The target is the anti-sigma factor antagonist from Bacillota.

Target sequence (residues cited without a prefix): MNVTERTVGDIAIVAIEGRLDANTSGVLEGTFVQLVEQGRTKFIFNLSKLDYVSSAGLRILLVAAKKMKALKGSLALIEMTDNVREVFDMSGFSAIFSIYATEAEATQALSE

Starting antibody Fv (heavy chain H: and light chain L:, each numbered sequentially): VH: EVQLVQSGAEVKKPGESLKISCKGSGYTSTLFFIGWVRQMPGKGLEWMGDILLANSRAYYSEKFKVQVTISADKSISTAYLQWSSLKASDTAMYYCAREEPKTTPYLLYWGQGTLVTVSS VL: DIVMTQTPLSLSVTPGQPASISCRSSQSLVNFFDGDDLHWYLQKPGQSPQLLIYEASNRFEGVPDRFSGSGSGTDFTLKISRVEAEDVGVYYCMQSLQLPYTFGQGTKVEIK

Folding the sequences together gives this model.
């Protein structure tokens, strides 16, 4: 699993590639924690290259959402594949997250 | 232990500017909020807004958004509440308080208060 | 804005007797991540407010066990099992579910 990051304005864009499960979630968590400690409070997680997410992987995304709420920040998820979206829908997580099709839509929503 | 010390009482005239301070000690992180609470004479508590020290982003109650500016200097662990033009109706006690960054934030440590009196 | 309504607004209590204060919110205070976003404060005469109860029912460190909080959703209660002279002051409930955070009107507790 690979995690890359870039910045657009005050928004951190984190791209997640591969599988997100109990064995790989530490990479995402470490990147996220480091950015939060730098004072970042607006995030877009790009899921376009995310092939698989387990329940352990969903829990890390919940931790990130909870942290952003605690800091009065924002977390958006973009470009979900159909199978990842199905996992979110079946788990009831679609109601928790701000989900957009594209980075442009998420950027506009978080720029307020 | 965390302590919040506010600047001293102020007596001002309408139209004057004012900046009061809230200095914290005992902190090891800037990932927390300092909130401001107004108490008018004989009245209850009103949350005015807060600021996250780590990035200086302020959040306001709409009632106060155009009346005051909340700012911070994290290098000296200090938050500020500022008026550009005071009114007699701004006469009140102003408290600062530390809010922990939780999904259920609450006002944990309170400053001693700053009495602001605005009279013509 | 979420409106917080306290009853009674004033309470005169014989020492050693119980006291009960009600707080009602205009909408549910249930948080998806945590319990209820309802907190209780005491402001003693001439002092700053101090935290008593957080998240509806948790006593803050150092608060005597004669103080207890209960309720959920829209209806909350603070109880003092045996009122003492040091309990005199104004009690406030506060919601932190959404901005702006709002307080109840306060309940003044006196000894008669």
């Amino acid at each position: 699993m690979n995690v890359t990051e870039r910045t657009v304005g005050d928004i951190a864009i984190v791209a997640i590639e591969g599988r997100l499960d109990a064995n790989t979630s530490g990479v995402l968590e470490g990147t996220f924690v480091q950015l939060v400690e730098q004072g970042r409070t607006k995030f877009i997680f790009n899921l376009s290259k995310l092939d698989y997410v387990s329940s352990a992987g969903l829990r890390i995304l919940l931790v990130a959402a909870k942290k952003m709420k605690a800091l009065k920040g924002s977390l958006a998820l973009i470009e979900m594949t159909d199978n990842v979206r199905e996992v979110f829908d079946m788990s009831g997580f679609s109601a928790i997250f701000s989900i957009y099709a594209t980075e442009a839509e998420a950027t506009q929503a978080l720029s307020e | 232990e965390v302590q919040l010390v506010q600047s001293g009482a102020e007596v001002k005239k309408p139209g004057e500017s004012l900046k009061i301070s809230c200095k914290g000690s005992g902190y090891t992180s800037t990932l927390f909020f300092i909130g401001w609470v107004r108490q008018m004479p004989g009245k209850g508590l009103e949350w005015m807004g807060d600021i996250l020290l780590a990035n200086s982003r302020a959040y306001y109650s709409e009632k106060f958004k155009v009346q005051v500016t909340i700012s911070a200097d994290k290098s000296i662990s200090t938050a500020y509440l500022q008026w550009s033009s005071l009114k007699a109706s701004d006469t009140a006690m102003y408290y600062c308080a530390r809010e922990e960054p939780k999904t259920t934030p609450y006002l944990l440590y309170w400053g001693q208060g700053t009495l602001v009196t605005v009279s013509s | 804005d979420i409106v917080m309504t306290q009853t009674p607004l004033s309470l005169s209590v014989t020492p050693g007797q119980p006291a009960s204060i009600s707080c009602r919110s205009s909408q549910s205070l249930v948080n998806f991540f945590d319990g209820d976003d309802l907190h209780w404060y005491l402001q003693k005469p001439g002092q700053s407010p101090q935290l008593l109860i957080y998240e509806a029912s948790n006593r803050f460190e150092g608060v005597p066990d004669r103080f207890s909080g209960s309720g959920s959703g829209t209806d909350f209660t603070l109880k003092i099992s045996r009122v003492e002279a040091e309990d005199v002051g104004v009690y406030y409930c506060m919601q932190s579910l959404q901005l702006p955070y709002t307080f109840g009107q306060g309940t003044k507790v006196e000894i008669k």

Every structure and binding outcome described here is a computational prediction, and none comes from an experiment.

## Design 1

H:L52D/L:F33Y is a far poorer predicted binder than the starting antibody, which remains the current lead. Originally, H:L52 rests against target L71, and L:F33 lies along a helix at A65, K66 and K69. The variant cannot be placed reliably on the target. Putting a charged aspartate against leucine is a plausible cause, though its effect cannot be separated from that of the new tyrosine hydroxyl.

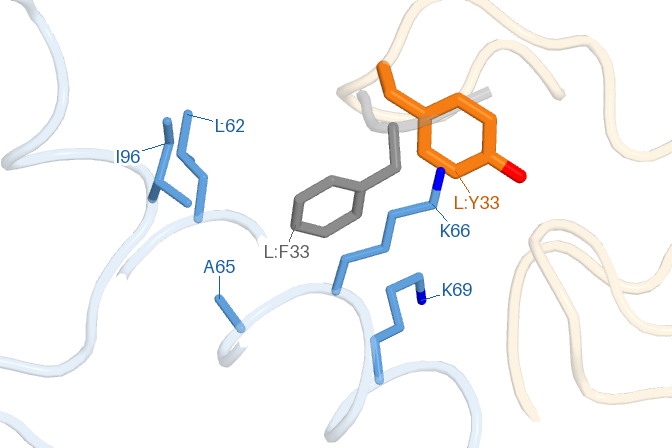
L:F33Y is overlaid on the starting pose near L62, A65, K66, K69 and I96, with the old side chain gray, the new one orange and target residues blue. Each close-up shows one of several predicted models, with close polar atoms joined by dashes; the discussion ignores those that don't recur across predictions.

## Design 2

With L:N31F/L:D34Y, predicted affinity falls sharply. In the current lead, L:N31 only grazes K69, whereas L:D34 forms a salt bridge with K66. No dependable binding mode emerges once both are aromatic. Tyrosine cannot balance a lysine's charge as aspartate does, and the added rings may also crowd the loop.

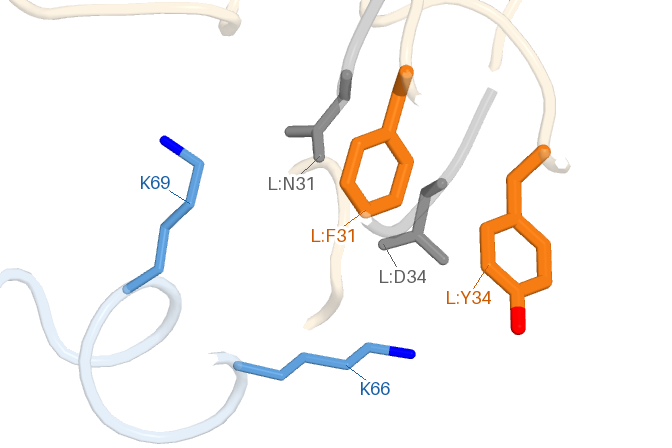
L:N31F and L:D34Y are superimposed on the starting pose beside K66 and K69.

## Design 3

L:F32M/L:F33Y comes out ahead in the prediction and becomes the current lead. The flexible L:M32 keeps the hydrophobic contact that phenylalanine made with I96. L:Y33 stays against K66 and K69 but trades A65 for L62. Either swap could supply the gain, perhaps through a closer fit to this helical surface. Since L:F33Y is tolerated here, H:L52D becomes the likelier source of the loss in design 1.

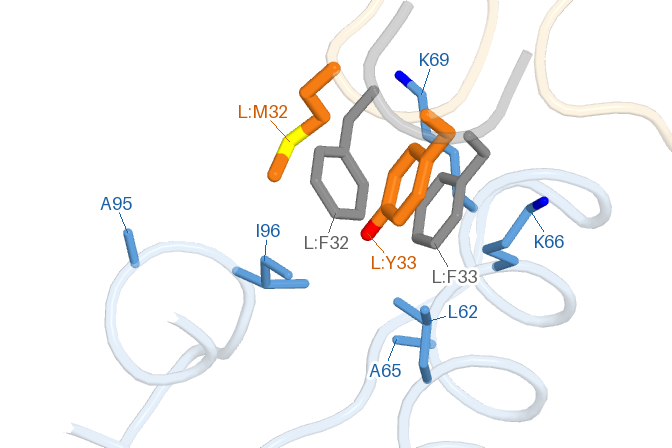
L:F32M and L:F33Y appear with target L62, A65, K66, K69 and I96.

## Design 4

H:L31Y/H:R57N underperforms badly in silico. In the current lead, H:L31 nestles against V36, E37 and L71, while H:R57 sits near the similarly charged K42. Asparagine should relieve that repulsion, yet the variant has no convincing placement. Tyrosine may be too bulky for the leucine's niche, although neither swap is tested alone.

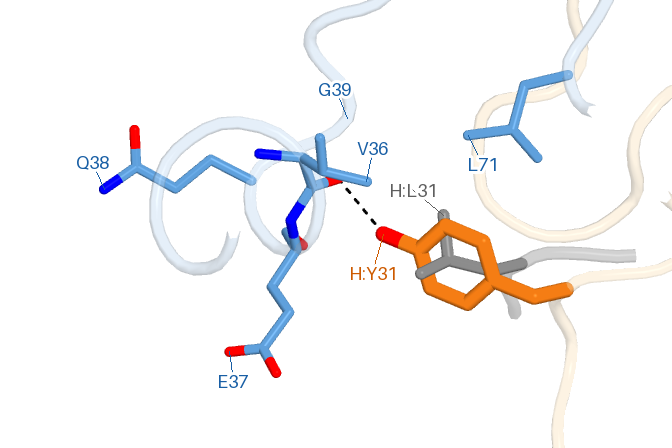
H:L31Y is shown among target V36, E37, Q38, G39 and L71.

## Design 5

Predicted affinity rises with L:Y33W/L:L99E, and both swaps join L:M32 in the current lead. Tryptophan retains L62 and K66, gives up K69 and adds A65 and I96, so its larger ring covers a more hydrophobic patch. Where L:L99 simply leaned on K72, glutamate forms a salt bridge. Meanwhile H:E99 loses its own bridge to K72, so the lysine effectively changes partners. The gain may come from the packing, the rearranged charges or both.

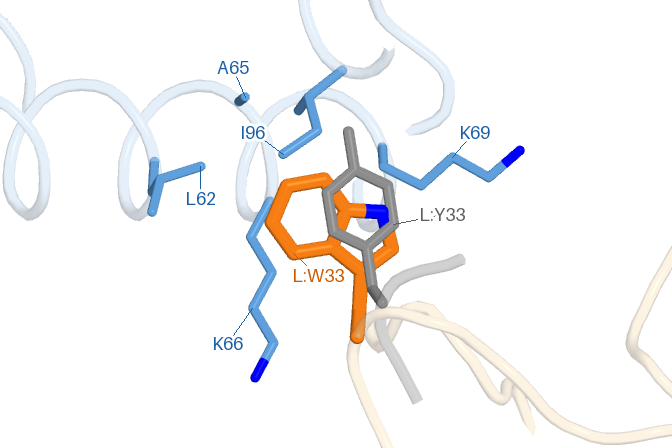
L:Y33W faces target L62, A65, K66, K69 and I96.

## Design 6

L:W33K/L:E99L comes out far behind in the prediction. The swaps remove the ring covering L62, A65, K66 and I96 and the acid paired with K72, and no reliable complex results. Leucine at L:99 was compatible with binding in earlier models, so suspicion falls on L:K33, which brings a positive charge onto a nonpolar patch flanked by target lysines.

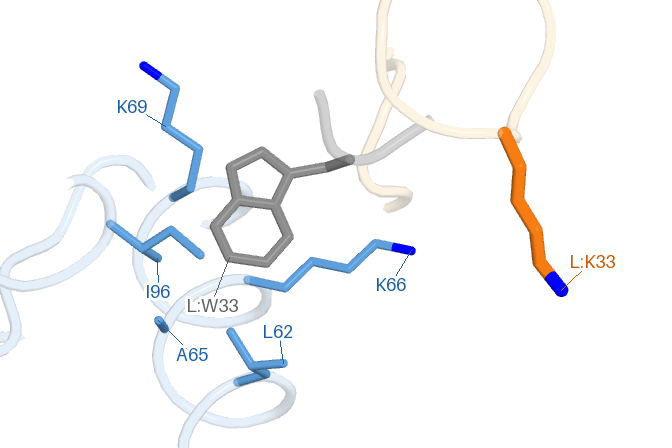
L:W33K is laid onto the current lead's pose near L62, A65, K66, K69 and I96.

## Design 7

H:E99Y/H:T103I is a poorer predicted binder than the current lead. Position H:99 only brushes K72, whether as glutamate or tyrosine. Isoleucine at H:103 keeps threonine's contacts with K69 and A70 and also reaches K66, but L:W33 loses its hold on L62 and A65. The two loops meet the same helix, so a contact gained by one may cost the other a more useful fit.

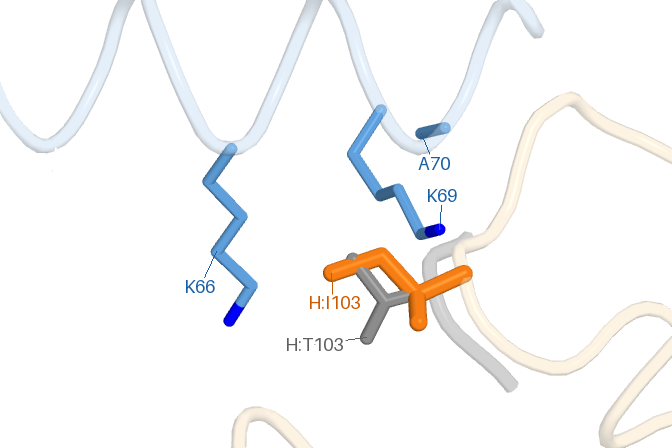
H:T103I is drawn with target K66, K69 and A70.

## Design 8

H:R57Y/H:K102M is expected to hurt binding severely. Beforehand, H:R57 lies close to the positive K42, and H:K102 makes only glancing contact with A70. Neither looks valuable, yet the variant's position on the target becomes uncertain. The contacts do not explain this result.

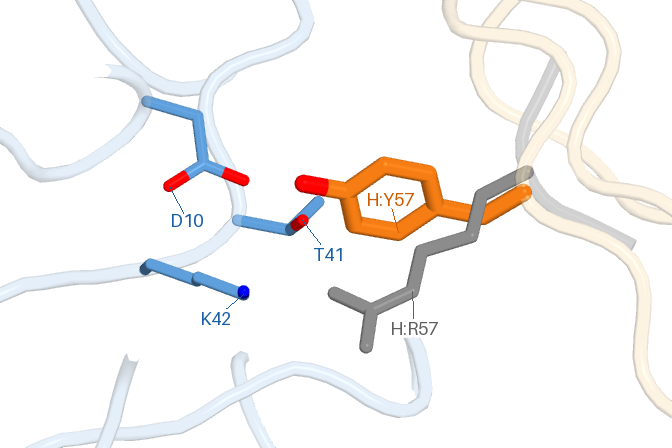
H:R57Y is overlaid on the current lead's pose beside D10, T41 and K42.

## Design 9

H:R57T/L:E99D leaves predicted affinity essentially unchanged, and the current lead stays. Threonine removes the positive charge near K42 and makes no lasting target contact. Aspartate, though shorter than glutamate, preserves the salt bridge to K72. Unless the two effects cancel, either acid serves at L:99, and the repulsion between H:R57 and K42 costs little.

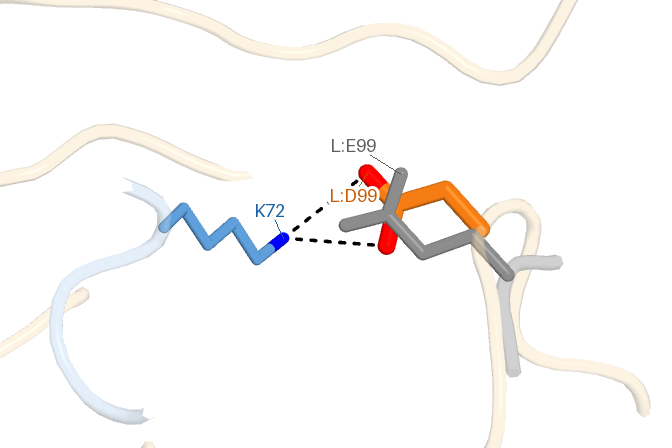
L:E99D is shown next to target K72.

## Design 10

Predicted affinity falls steeply with H:Y59G/H:K102W. In the current lead, H:Y59 both lies against K72 and hydrogen-bonds to its backbone, and glycine has no side chain for either job. Tryptophan adds considerable bulk where H:K102 merely skims A70. The variant yields no trustworthy bound structure, which could reflect the missing tyrosine, the added bulk or both.

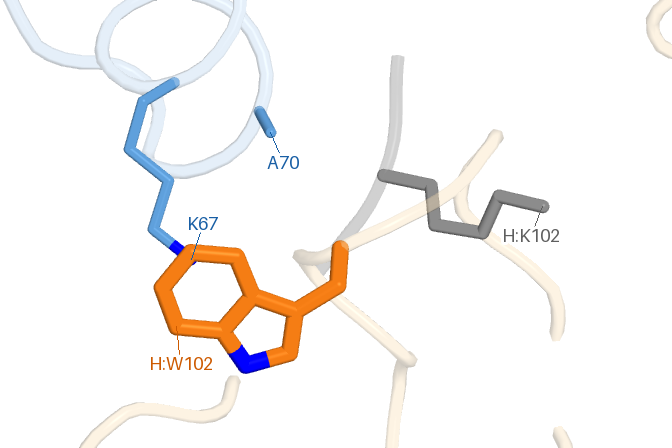
H:K102W is superimposed on the current lead's pose near K67 and A70.

## Design 11

H:F33I/H:K102Y underperforms by a wide margin in silico. The ring of H:F33 normally covers L71 and K72, and branched isoleucine may be unable to reproduce that flat surface. With no reliable pose to inspect, the swap at H:102 remains a suspect too. That lysine hardly meets A70, but designs 8 and 10 also replace it and fare similarly, so it might support the shape of its loop.

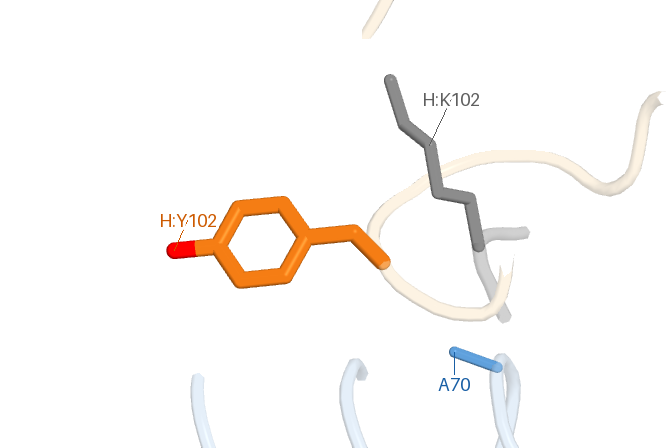
H:K102Y is placed on the current lead's pose beside A70.

## Design 12

H:R57Y/L:D34P is a much poorer predicted binder. Neither new residue keeps a stable contact with the target. The like-charge pairing with K42 disappears, but so does the salt bridge from L:D34 to K66. In addition, L:W33 leaves I96 and H:T103 leaves K69. Proline both removes the acid and restricts the backbone next to the tryptophan, which could explain the wider disruption, though H:R57Y may contribute.

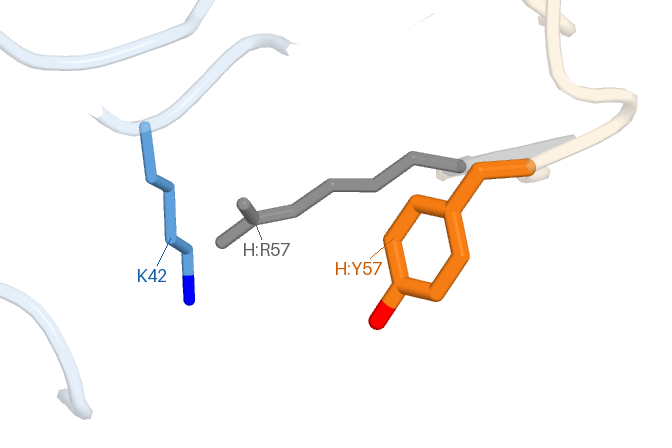
H:R57Y appears alongside target K42.

## Design 13

H:F33L/H:L52D lands far behind the current lead in the prediction. Both original side chains press against L71, and H:F33 also meets K72. After the swaps, no well-defined complex is found. Shrinking one hydrophobic partner and charging the other probably leaves L71 poorly covered, in keeping with the losses in designs 1 and 11.

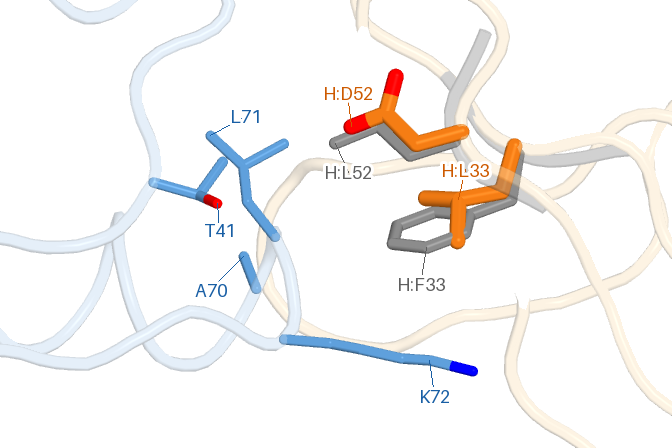
H:F33L and H:L52D are overlaid on the current lead's pose with T41, A70, L71 and K72.

## Design 14

H:L31I/L:W33G is expected to hurt binding greatly. Isoleucine keeps the contacts of H:L31 with V36 and E37 and adds L71, whereas glycine abandons the tryptophan's whole patch. Also lost are the L:D34 salt bridge to K66, the L:Y101 hydrogen bond to K72 and the H:T103 contact with K69. A new bridge from H:R57 to D10 does not compensate. Removing the ring is the likelier cause, suggesting that it helps seat the surrounding interface.

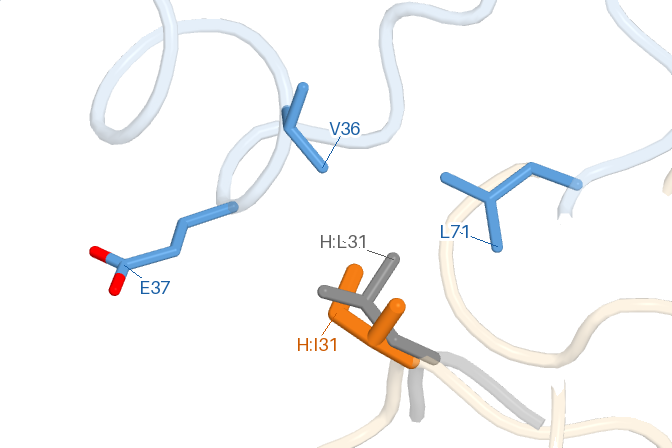
H:L31I is shown with target V36, E37 and L71.

## The overall lead and the target's preferences

Design 5 is the best overall. It carries L:F32M/L:F33W/L:L99E relative to the start, is a far better predicted binder, and has a confidently modelled interface.

Final sequence: VH: EVQLVQSGAEVKKPGESLKISCKGSGYTSTLFFIGWVRQMPGKGLEWMGDILLANSRAYYSEKFKVQVTISADKSISTAYLQWSSLKASDTAMYYCAREEPKTTPYLLYWGQGTLVTVSS VL: DIVMTQTPLSLSVTPGQPASISCRSSQSLVNMWDGDDLHWYLQKPGQSPQLLIYEASNRFEGVPDRFSGSGSGTDFTLKISRVEAEDVGVYYCMQSLQEPYTFGQGTKVEIK

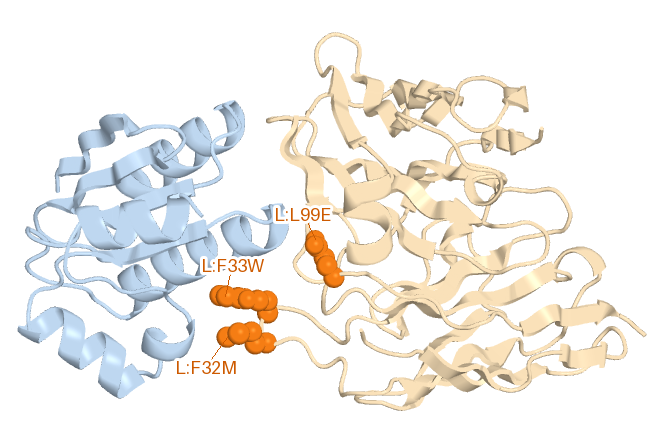
The final complex has the target in pale blue and the binder in pale orange, with side chains that differ from the start as orange spheres.

The predictions favor a binder that covers the target's nonpolar patches and pairs acids with the neighboring lysines. On the surface formed by L62, A65, K66 and I96, this means a large aromatic at L:33, a hydrophobic residue such as methionine at L:32, and aspartate at L:34 for K66. Around K72, it means glutamate or aspartate at L:99, the salt bridge from H:D50, and hydrogen bonds from H:Y59 and L:Y101.

L71 is best served in these models by keeping H:F33 and H:L52. Nearby, an aliphatic residue at H:31 meets V36 and E37, H:N55 hydrogen-bonds to T41 and the G39 backbone, and H:T103 lies against K69 and A70.

Because the swaps come in pairs, individual liabilities remain inferences. The predictions argue against lysine or glycine at L:33, an acid at H:52, tyrosine at H:31, losing the acid at L:34, and removing the rings at H:33 or H:59. They also give no support to tyrosine at H:57 or bulky hydrophobic replacements for H:K102, however little those positions seem to touch the target.